Side-chain changes in a minibinder against a teleost SGNH hydrolase-type esterase domain-containing protein

The surface this binder covers is made of a helix, a short stretch of strand and the loops beside them, on an SGNH hydrolase-type esterase domain-containing protein from Teleostei. It combines nonpolar side chains with acidic ones. The binder is a minibinder of 90 residues.

Target sequence: MVRHVVVPKAVTYSMPGATVSDINSVITMLIEDHPQASSVILHVGANDLKFQQSETLKKDFMTLINTVSESGKACIISGPFSSPRYGDVKYSRICNLHIWLKGYCCSLSIPFIDNFTMLWDRKDLFARDGLHLNRDGAHMLSLSMDLALKSHASSRSSHTPSRS

Starting binder sequence: QPVSFNTEGLPGPAAAVARNADNIMNLILRKVRRGELDGDESTNYRMRVLAVYVKARQTAEEDDEYSEEEAEEKYDKLEEELDEIFEELQ

Predicted structure:
């Protein structure tokens, strides 16, 4: 379980049970707590899906991403994923959120961690309850965040001049 | 711009938890501005306060799951957690 994580140049925010709206209420203050951090990783939205309010959820994500972007920090979105114990309705809602959020982030050139694909069919990464990641699953999520930070830095510095 | 925790539609006890959570968020901000908390301490306290608010709203949203007495006991424990945070910030 990831609540919030501080690494030298990045801060990760994740809160079990919190909605995207809840994070919106506090995000500016959390960013100001870490003025030296250059990046913010957000892993939120799974808990919102029990309410079936997709247009509200989209607006909340747009607000959150805009708040982080306007702060001058690089915004990185860690996408939602399904768990082995989810029924068809919750799986469908996660899939729909994943598709929309990935597309939205792509349209804004915001780095997106595709956890949905990475954790798909990986029961071995979940605890016995089939809902929570086990230690290996949490480690995999942490590694995906590290890779996204490294890839984002490389992408920004790897542009080649156009040739004449 | 972030604002205070949303209390719309919350029953009185949950709204009281949310208002007390807001008061503690403001206390944390003042302590940071005075240099009495660093960023890691501030974030840890803010995340604890946020968790209390989330639990209060979840208790209110699950009103079919609890008797009035069970819900009040949950709200009382959340107020106790806020009191602990407040005392730590003194």
């Amino acid at each position: 379980m990831v609540r919030h994580v501080v690494v030298p140049k990045a801060v990760t925010y994740s809160m079990p049970g919190a909605t995207v709206s809840d994070i919106n209420s506090v995000i500016t203050m959390l960013i100001e707590d870490h003025p030296q951090a250059s990046s913010v990783i957000l892993h939120v939205g799974a808990n919102d899906l029990k309410f079936q309010q997709s247009e509200t959820l989209k607006k909340d994500f747009m607000t959150l991403i805009n708040t982080v972007s306007e702060s001058g920090k690089a915004c990185i979105i860690s996408g939602p994923f399904s768990s082995p114990r989810y029924g068809d309705v919750k799986y469908s809602r996660i899939c729909n959120l994943h598709i929309w959020l990935k597309g939205y982030c792509c349209s804004l050139s915001i780095p997106f961690i595709d956890n949905f694909t990475m954790l798909w069919d990986r029961k071995d990464l979940f605890a016995r309850d089939g809902l929570h990641l086990n230690r290996d699953g949490a480690h995999m999520l942490s590694l995906s965040m590290d890779l996204a930070l490294k890839s984002h830095a490389s992408s920004r510095s790897s542009h080649t001049p156009s040739r004449s | 711009q972030p604002v205070s925790f949303n209390t719309e539609g919350l029953p009185g006890p949950a709204a009281a938890v949310a208002r007390n959570a807001d008061n503690i968020m403001n206390l944390i901000l003042r302590k940071v501005r005075r240099g009495e908390l660093d960023g890691d301490e501030s974030t840890n306290y803010r995340m604890r306060v946020l968790a209390v608010y989330v639990k209060a709203r979840q208790t209110a949203e699950e009103d079919d799951e609890y008797s009035e007495e069970e819900a009040e006991e949950k709200y009382d424990k959340l107020e106790e957690e806020l009191d602990e945070i407040f005392e730590e910030l003194q």

The target presents Y13 and S14 on the strand, M15 through T19 in a loop, and D22, S25, V26, M29, L30 and D33 on the helix, with H34 and F51 in other loops. The starting binder meets this surface mainly through its second helix. Every structure and every effect on binding described here comes from computation, not from experiment. Each trial is made from the best design so far, called the reference, and is compared with it.

Does R46E push the predicted affinity of the binder up or down? Down, and by a long way. In the starting design, R46 on the binder's second helix lies against target M29 and L30 and forms a salt bridge with target D33. The glutamate variant has no reliably modelled binding position, probably because it puts a negative charge where a positive one pairs with the aspartate.

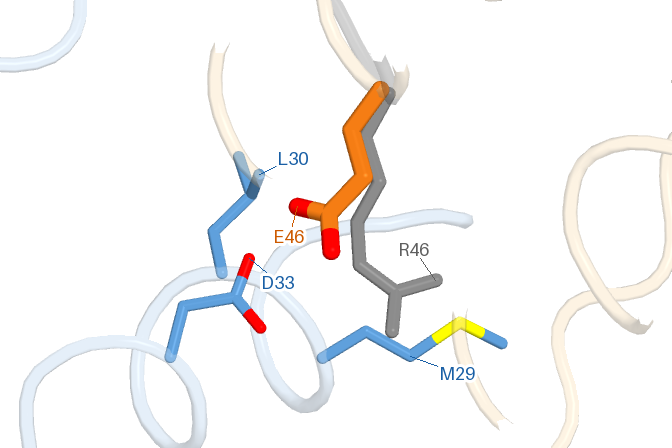
R46E is overlaid on the reference pose near target M29, L30 and D33, with the old side chain gray, the new one orange and target residues blue. Here and below, any dashes link polar atoms that lie close in one sampled model; the text counts only contacts that most of the models share.

Is the D40I variant predicted to bind worse than the reference? Yes, far worse. Binder D40, early in the second helix, only grazes target V6 and H34, yet with isoleucine there the binder cannot be placed with confidence. Such light contacts do not explain so large a loss, though aspartate may help stabilize the beginning of the helix.

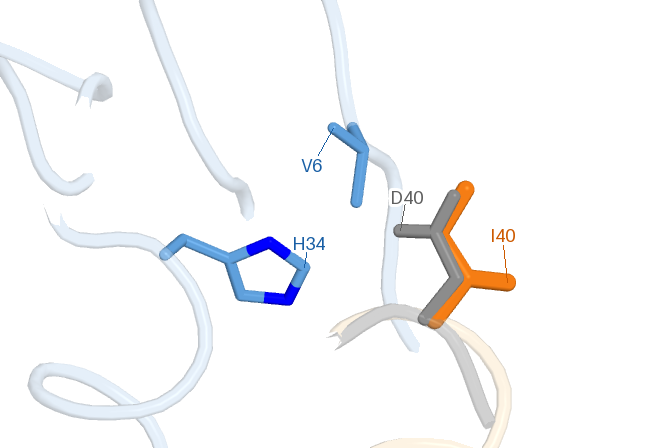
D40I is overlaid on the reference pose beside target V6 and H34.

Does N44L make this a better binder in the prediction? No, a much worse one. Binder N44, on the second helix, makes a hydrogen bond to target H4, and the leucine variant yields no dependable complex. Leucine is similar in size but has no polar group, so the lost bond may be part of the reason.

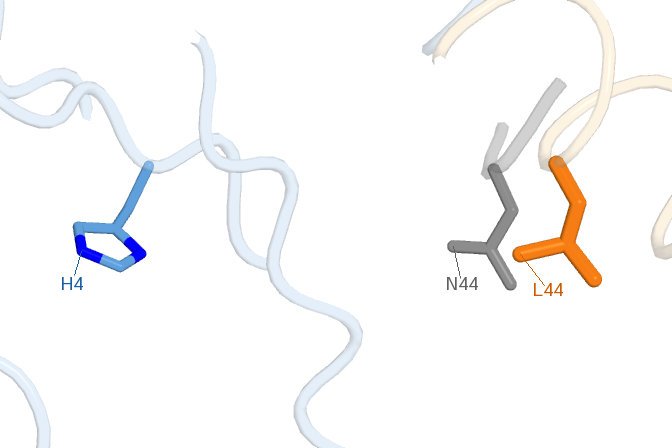
The N44L change is shown with target H4.

Is L50K an expected gain or loss for binding? Seemingly a large loss. Binder L50, midway along the second helix, sits in light contact with target M15, D22, I23 and V26. With lysine, the arrangement of the two proteins becomes uncertain. The surroundings are mostly nonpolar, and burying a charge there plausibly costs more than the nearby D22 can repay.

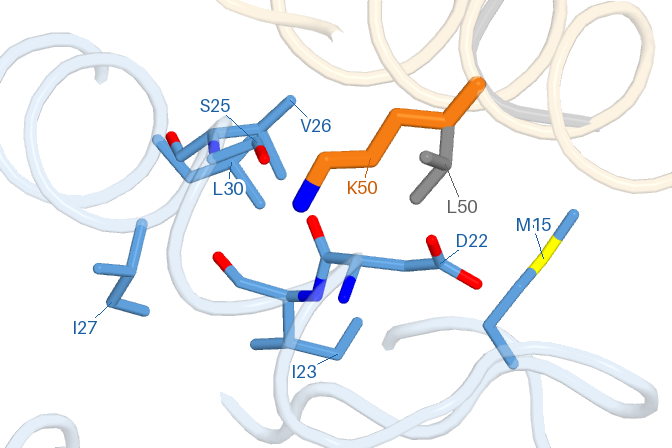
L50K is overlaid on the reference pose among target residues including M15, D22, I23 and V26.

Which way does A51N move the computed affinity? Sharply down. Binder A51, on the second helix, just brushes target M15, and no convincing bound position emerges for the variant. Asparagine is larger, more polar and less suited to a helix than alanine, and any of these differences could matter beside a methionine.

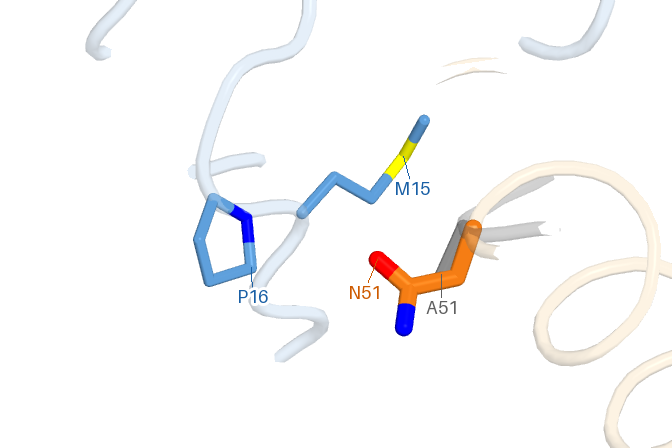
The A51N change is shown with target M15 and P16.

Does the R57W variant fall below the reference in predicted binding? Yes, far below. Binder R57, further along the second helix, forms a salt bridge with target D22. Tryptophan replaces that flexible, charged side chain with a bulky neutral ring, and the modelled complex becomes unreliable. Losing the charge pair is a likely cause.

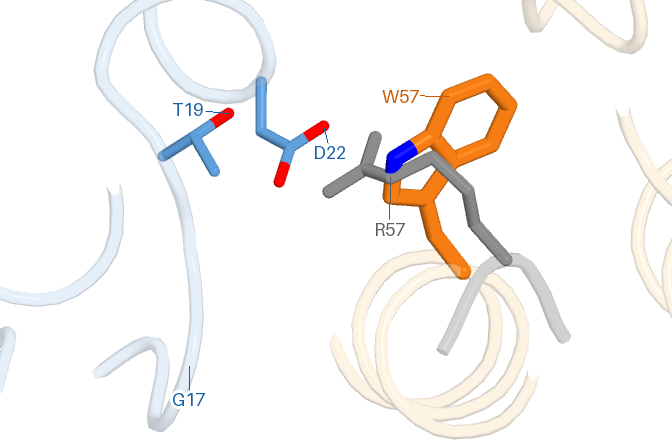
The R57W change is shown with target G17, T19 and D22.

Is R46K expected to improve the binder? Yes, it is. Lysine keeps the arginine's salt bridge with target D33 and its contacts with target M29 and L30, and adds a hydrogen bond to the backbone of M29. Elsewhere, binder V3 now rests on target M29, and binder L50 on target M15. Taken with the glutamate result, this suggests that the position needs a positive charge and that the slimmer lysine allows a closer fit. The R46K variant replaces the starting design as the reference.

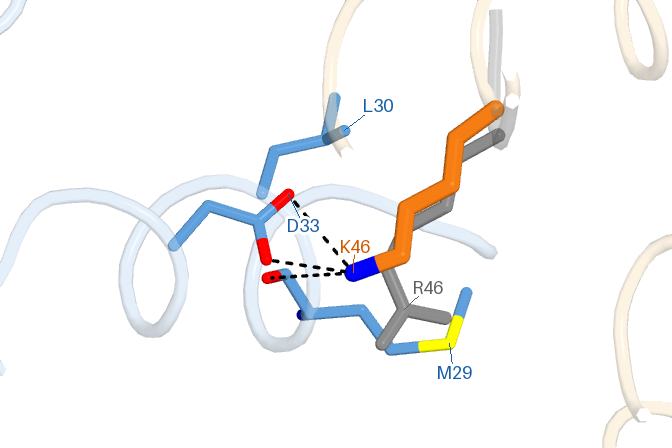
The R46K change is shown with target M29, L30 and D33.

Would you call V54Y a gain or a loss for modelled binding? It appears to be a heavy loss. Binder V54, on the second helix, nestles against G17 and A18 in the target's loop, whereas the tyrosine variant finds no well-defined seat. These small target residues let the helix come close to the loop's backbone, probably leaving too little room for an aromatic ring.

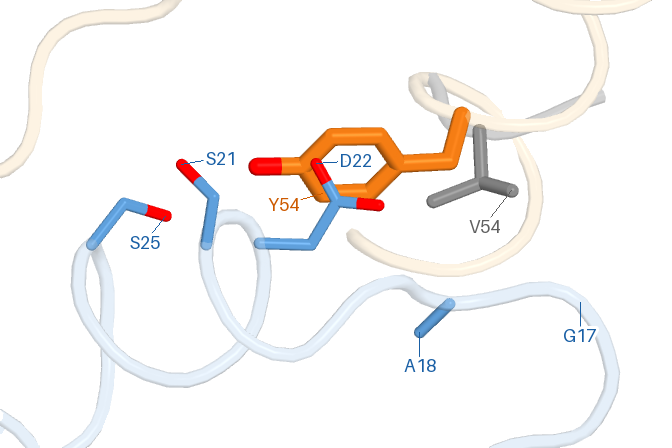
V54Y is overlaid on the reference pose near target residues including G17, A18 and D22.

Does N44Y raise or lower the predicted affinity? Neither, it seems. In the current reference, binder N44 only skims target H4, without the hydrogen bond seen at the start, and tyrosine does the same. Binder M25, on the first helix, gains a contact with target M29, to no clear benefit. Tyrosine's polar hydroxyl may make it more acceptable than leucine, but the two changes are made on different references, so the comparison is loose. N44 stays.

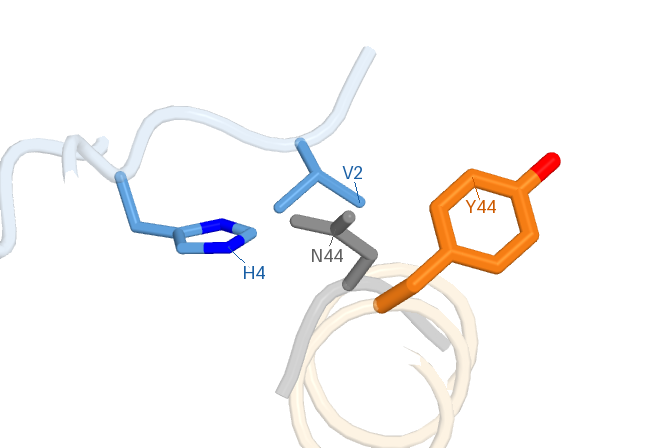
The N44Y change is shown with target V2 and H4.

Is the E62R variant computed to bind less well than the reference? No, they are comparable. Binder E62, late in the second helix, has no consistent partner on the target. Arginine brings a positive charge close to the similarly charged target K50, while binder M25 again picks up target M29. The effects may offset each other, or both may simply be small. The change is not carried forward.

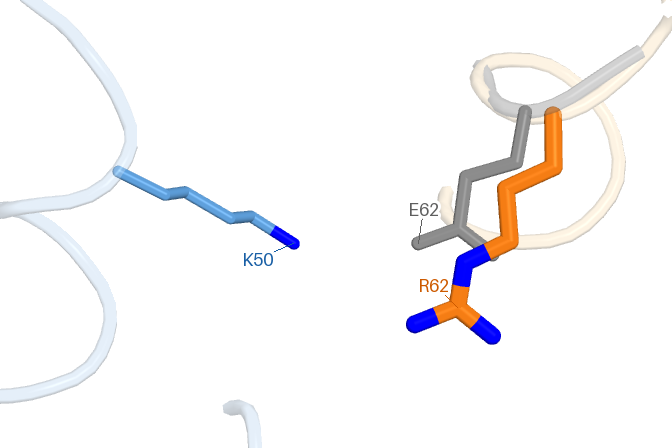
The E62R change is shown with target K50.

Does R57V give a stronger binder, as modelled? No, a far weaker one. Valine is short and uncharged, so it cannot keep the salt bridge from binder R57 to target D22, and the variant's position on the target is unresolved. A large neutral residue and a small one both fare badly here, which points to the missing charge more than to size.

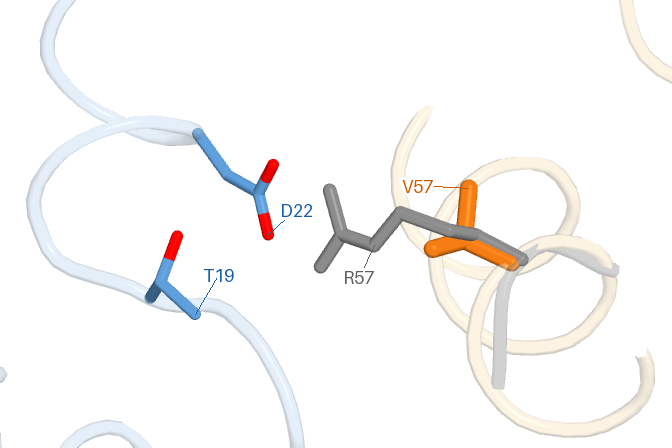
R57V is overlaid on the reference pose beside target T19 and D22.

Does Q58W count as a predicted gain or loss for binding? Seemingly a severe loss. Binder Q58, on the second helix, makes only glancing contact with target G17, N47 and K50. With tryptophan, no trustworthy complex emerges. The ring may be too bulky for this polar edge, although the faint original contacts leave the cause open.

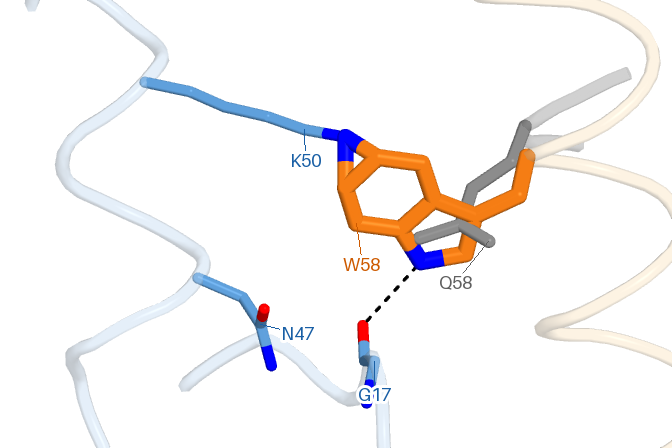
The Q58W change is shown with target G17, N47 and K50.

Would you expect V3F to send the computed affinity up or down? It goes up. Binder V3, in the loop near the start of the chain, rests on target M29, and phenylalanine reaches both M29 and V26. Binder M25 also gains contact with target M29, while binder M47 loses its contact with target L30. The larger ring seems to cover more of the nonpolar face of the target's helix. The reference now carries V3F/R46K.

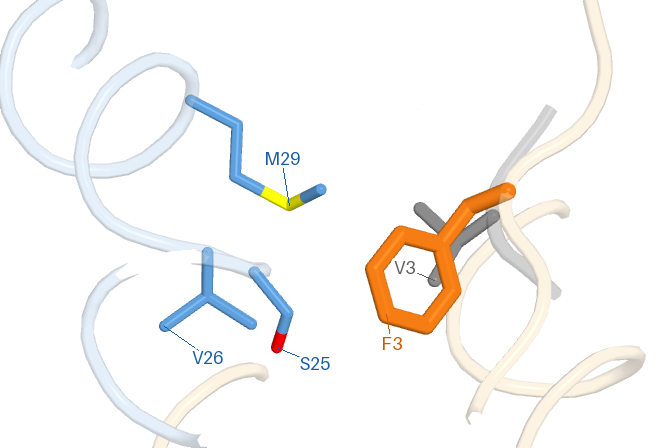
The V3F change is shown with target S25, V26 and M29.

Is predicted binding poorer with T43E than in the reference? Yes, much poorer. Binder T43, on the second helix, makes hydrogen bonds to target D33 and H34, along with a backbone hydrogen bond to D33. The glutamate variant does not settle into a credible complex. A longer side chain probably disrupts this close network, and its charge may also repel the aspartate.

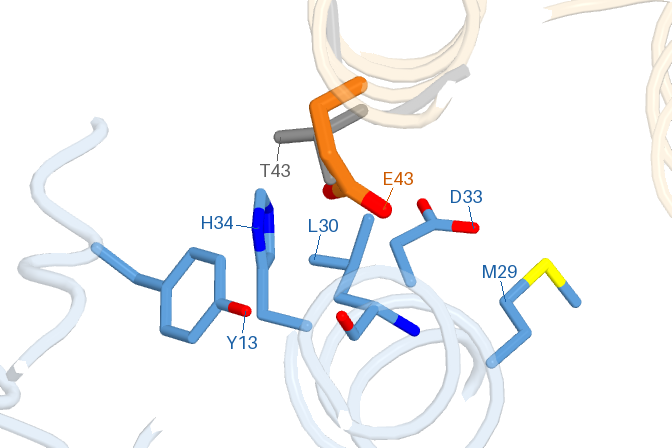
T43E is overlaid on the reference pose near target residues including Y13, D33 and H34.

Does T43Q make for a better binder by computation? No, a far worse one. Glutamine is neutral and can form hydrogen bonds, yet the bonds from binder T43 to target D33 and H34 give way to an uncertain placement. Charge alone therefore cannot explain both results at this position. The site more likely depends on threonine's compact shape and short-reaching hydroxyl.

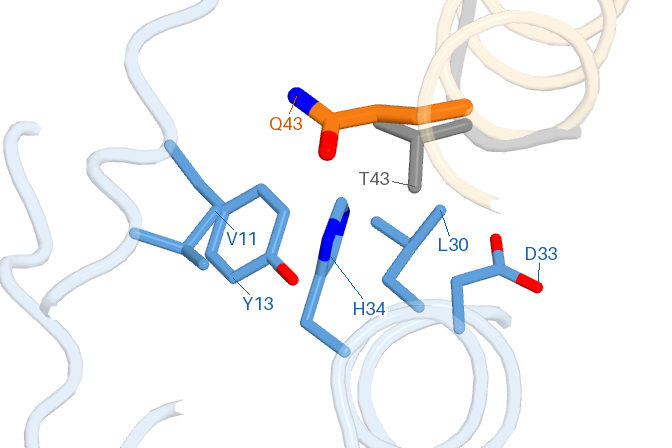
T43Q is overlaid on the reference pose near target residues including L30, D33 and H34.

In your view, is M47L a gain or a loss for predicted binding? Seemingly a gain. In the reference, M47 on the binder's second helix leans on target M15. Leucine keeps that contact and also meets target Y13 and L30, and binder T43 comes to lie against Y13 as well. The branched side chain appears to fill the space between the target's strand and helix better. The change is kept, making V3F/R46K/M47L the reference.

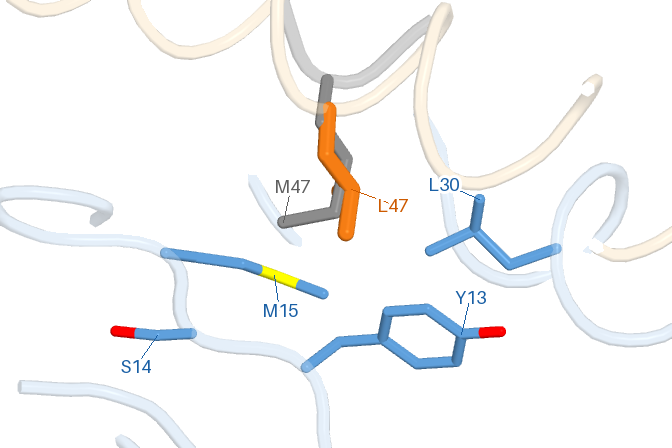
The M47L change is shown with target Y13, S14, M15 and L30.

Does F3T shift the modelled affinity up or down? Down. In this reference, binder F3 spreads across target S25, V26 and M29, whereas threonine only just reaches S25. The small polar side chain gives up the nonpolar contacts, which fits the inference from valine that covering more of this patch helps. F3 stays.

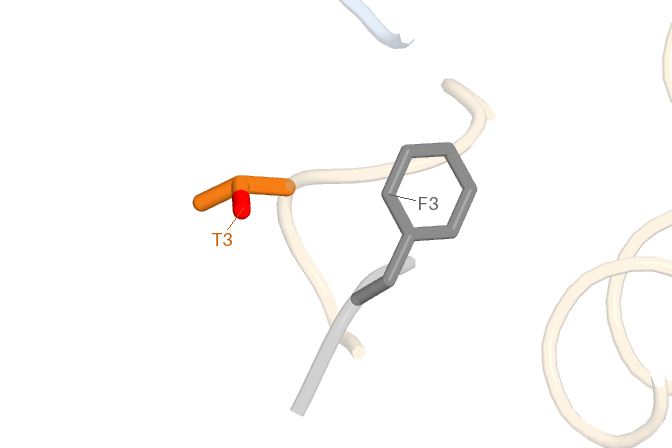
F3T is shown with the reference binder laid onto the variant's pose and no target residues drawn.

The best design overall is V3F/R46K/M47L, which is predicted to bind far better than the starting design and has a confidently modelled interface.

Final binder sequence: QPFSFNTEGLPGPAAAVARNADNIMNLILRKVRRGELDGDESTNYKLRVLAVYVKARQTAEEDDEYSEEEAEEKYDKLEEELDEIFEELQ

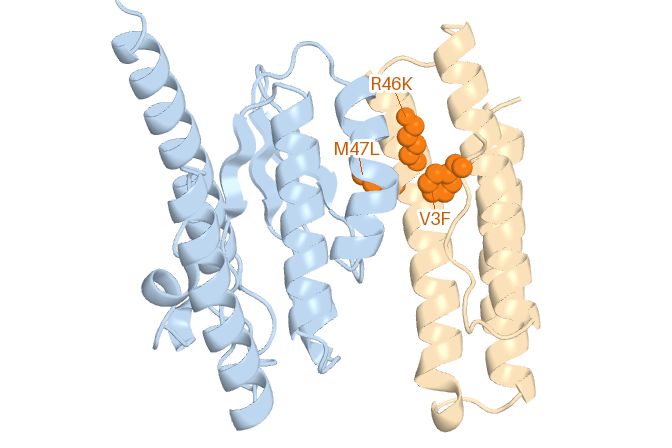
The whole final complex shows the target in pale blue, the binder in pale orange and the V3F/R46K/M47L side chains as orange spheres.

For this target, the predictions favor a nonpolar core with a positive charge at each end. Binder position 46 pairs with target D33, where lysine does better than arginine, and binder R57 pairs with target D22. Between them, binder L47 fits against target Y13, M15 and L30, binder L50 meets M15, and the compact binder V54 lies on target G17 and A18. On the exposed face of the target's helix, phenylalanine at binder position 3 covers S25, V26 and M29 better than valine or threonine does, and binder M25 and L29 join it around target M29.

The predictions also favor keeping short polar side chains early in the binder's second helix: T43 for its hydrogen bonds to target D33 and H34, and D40, which bonds to target Y13 in the final model. On the binder, they argue against an acid at 46, neutral replacements at 57, a charge at 50, longer side chains at 43, asparagine at 51, large rings at 54 or 58, and aliphatic replacements at 40 or 44. Tyrosine at 44 and arginine at 62 are tolerated but bring no predicted gain.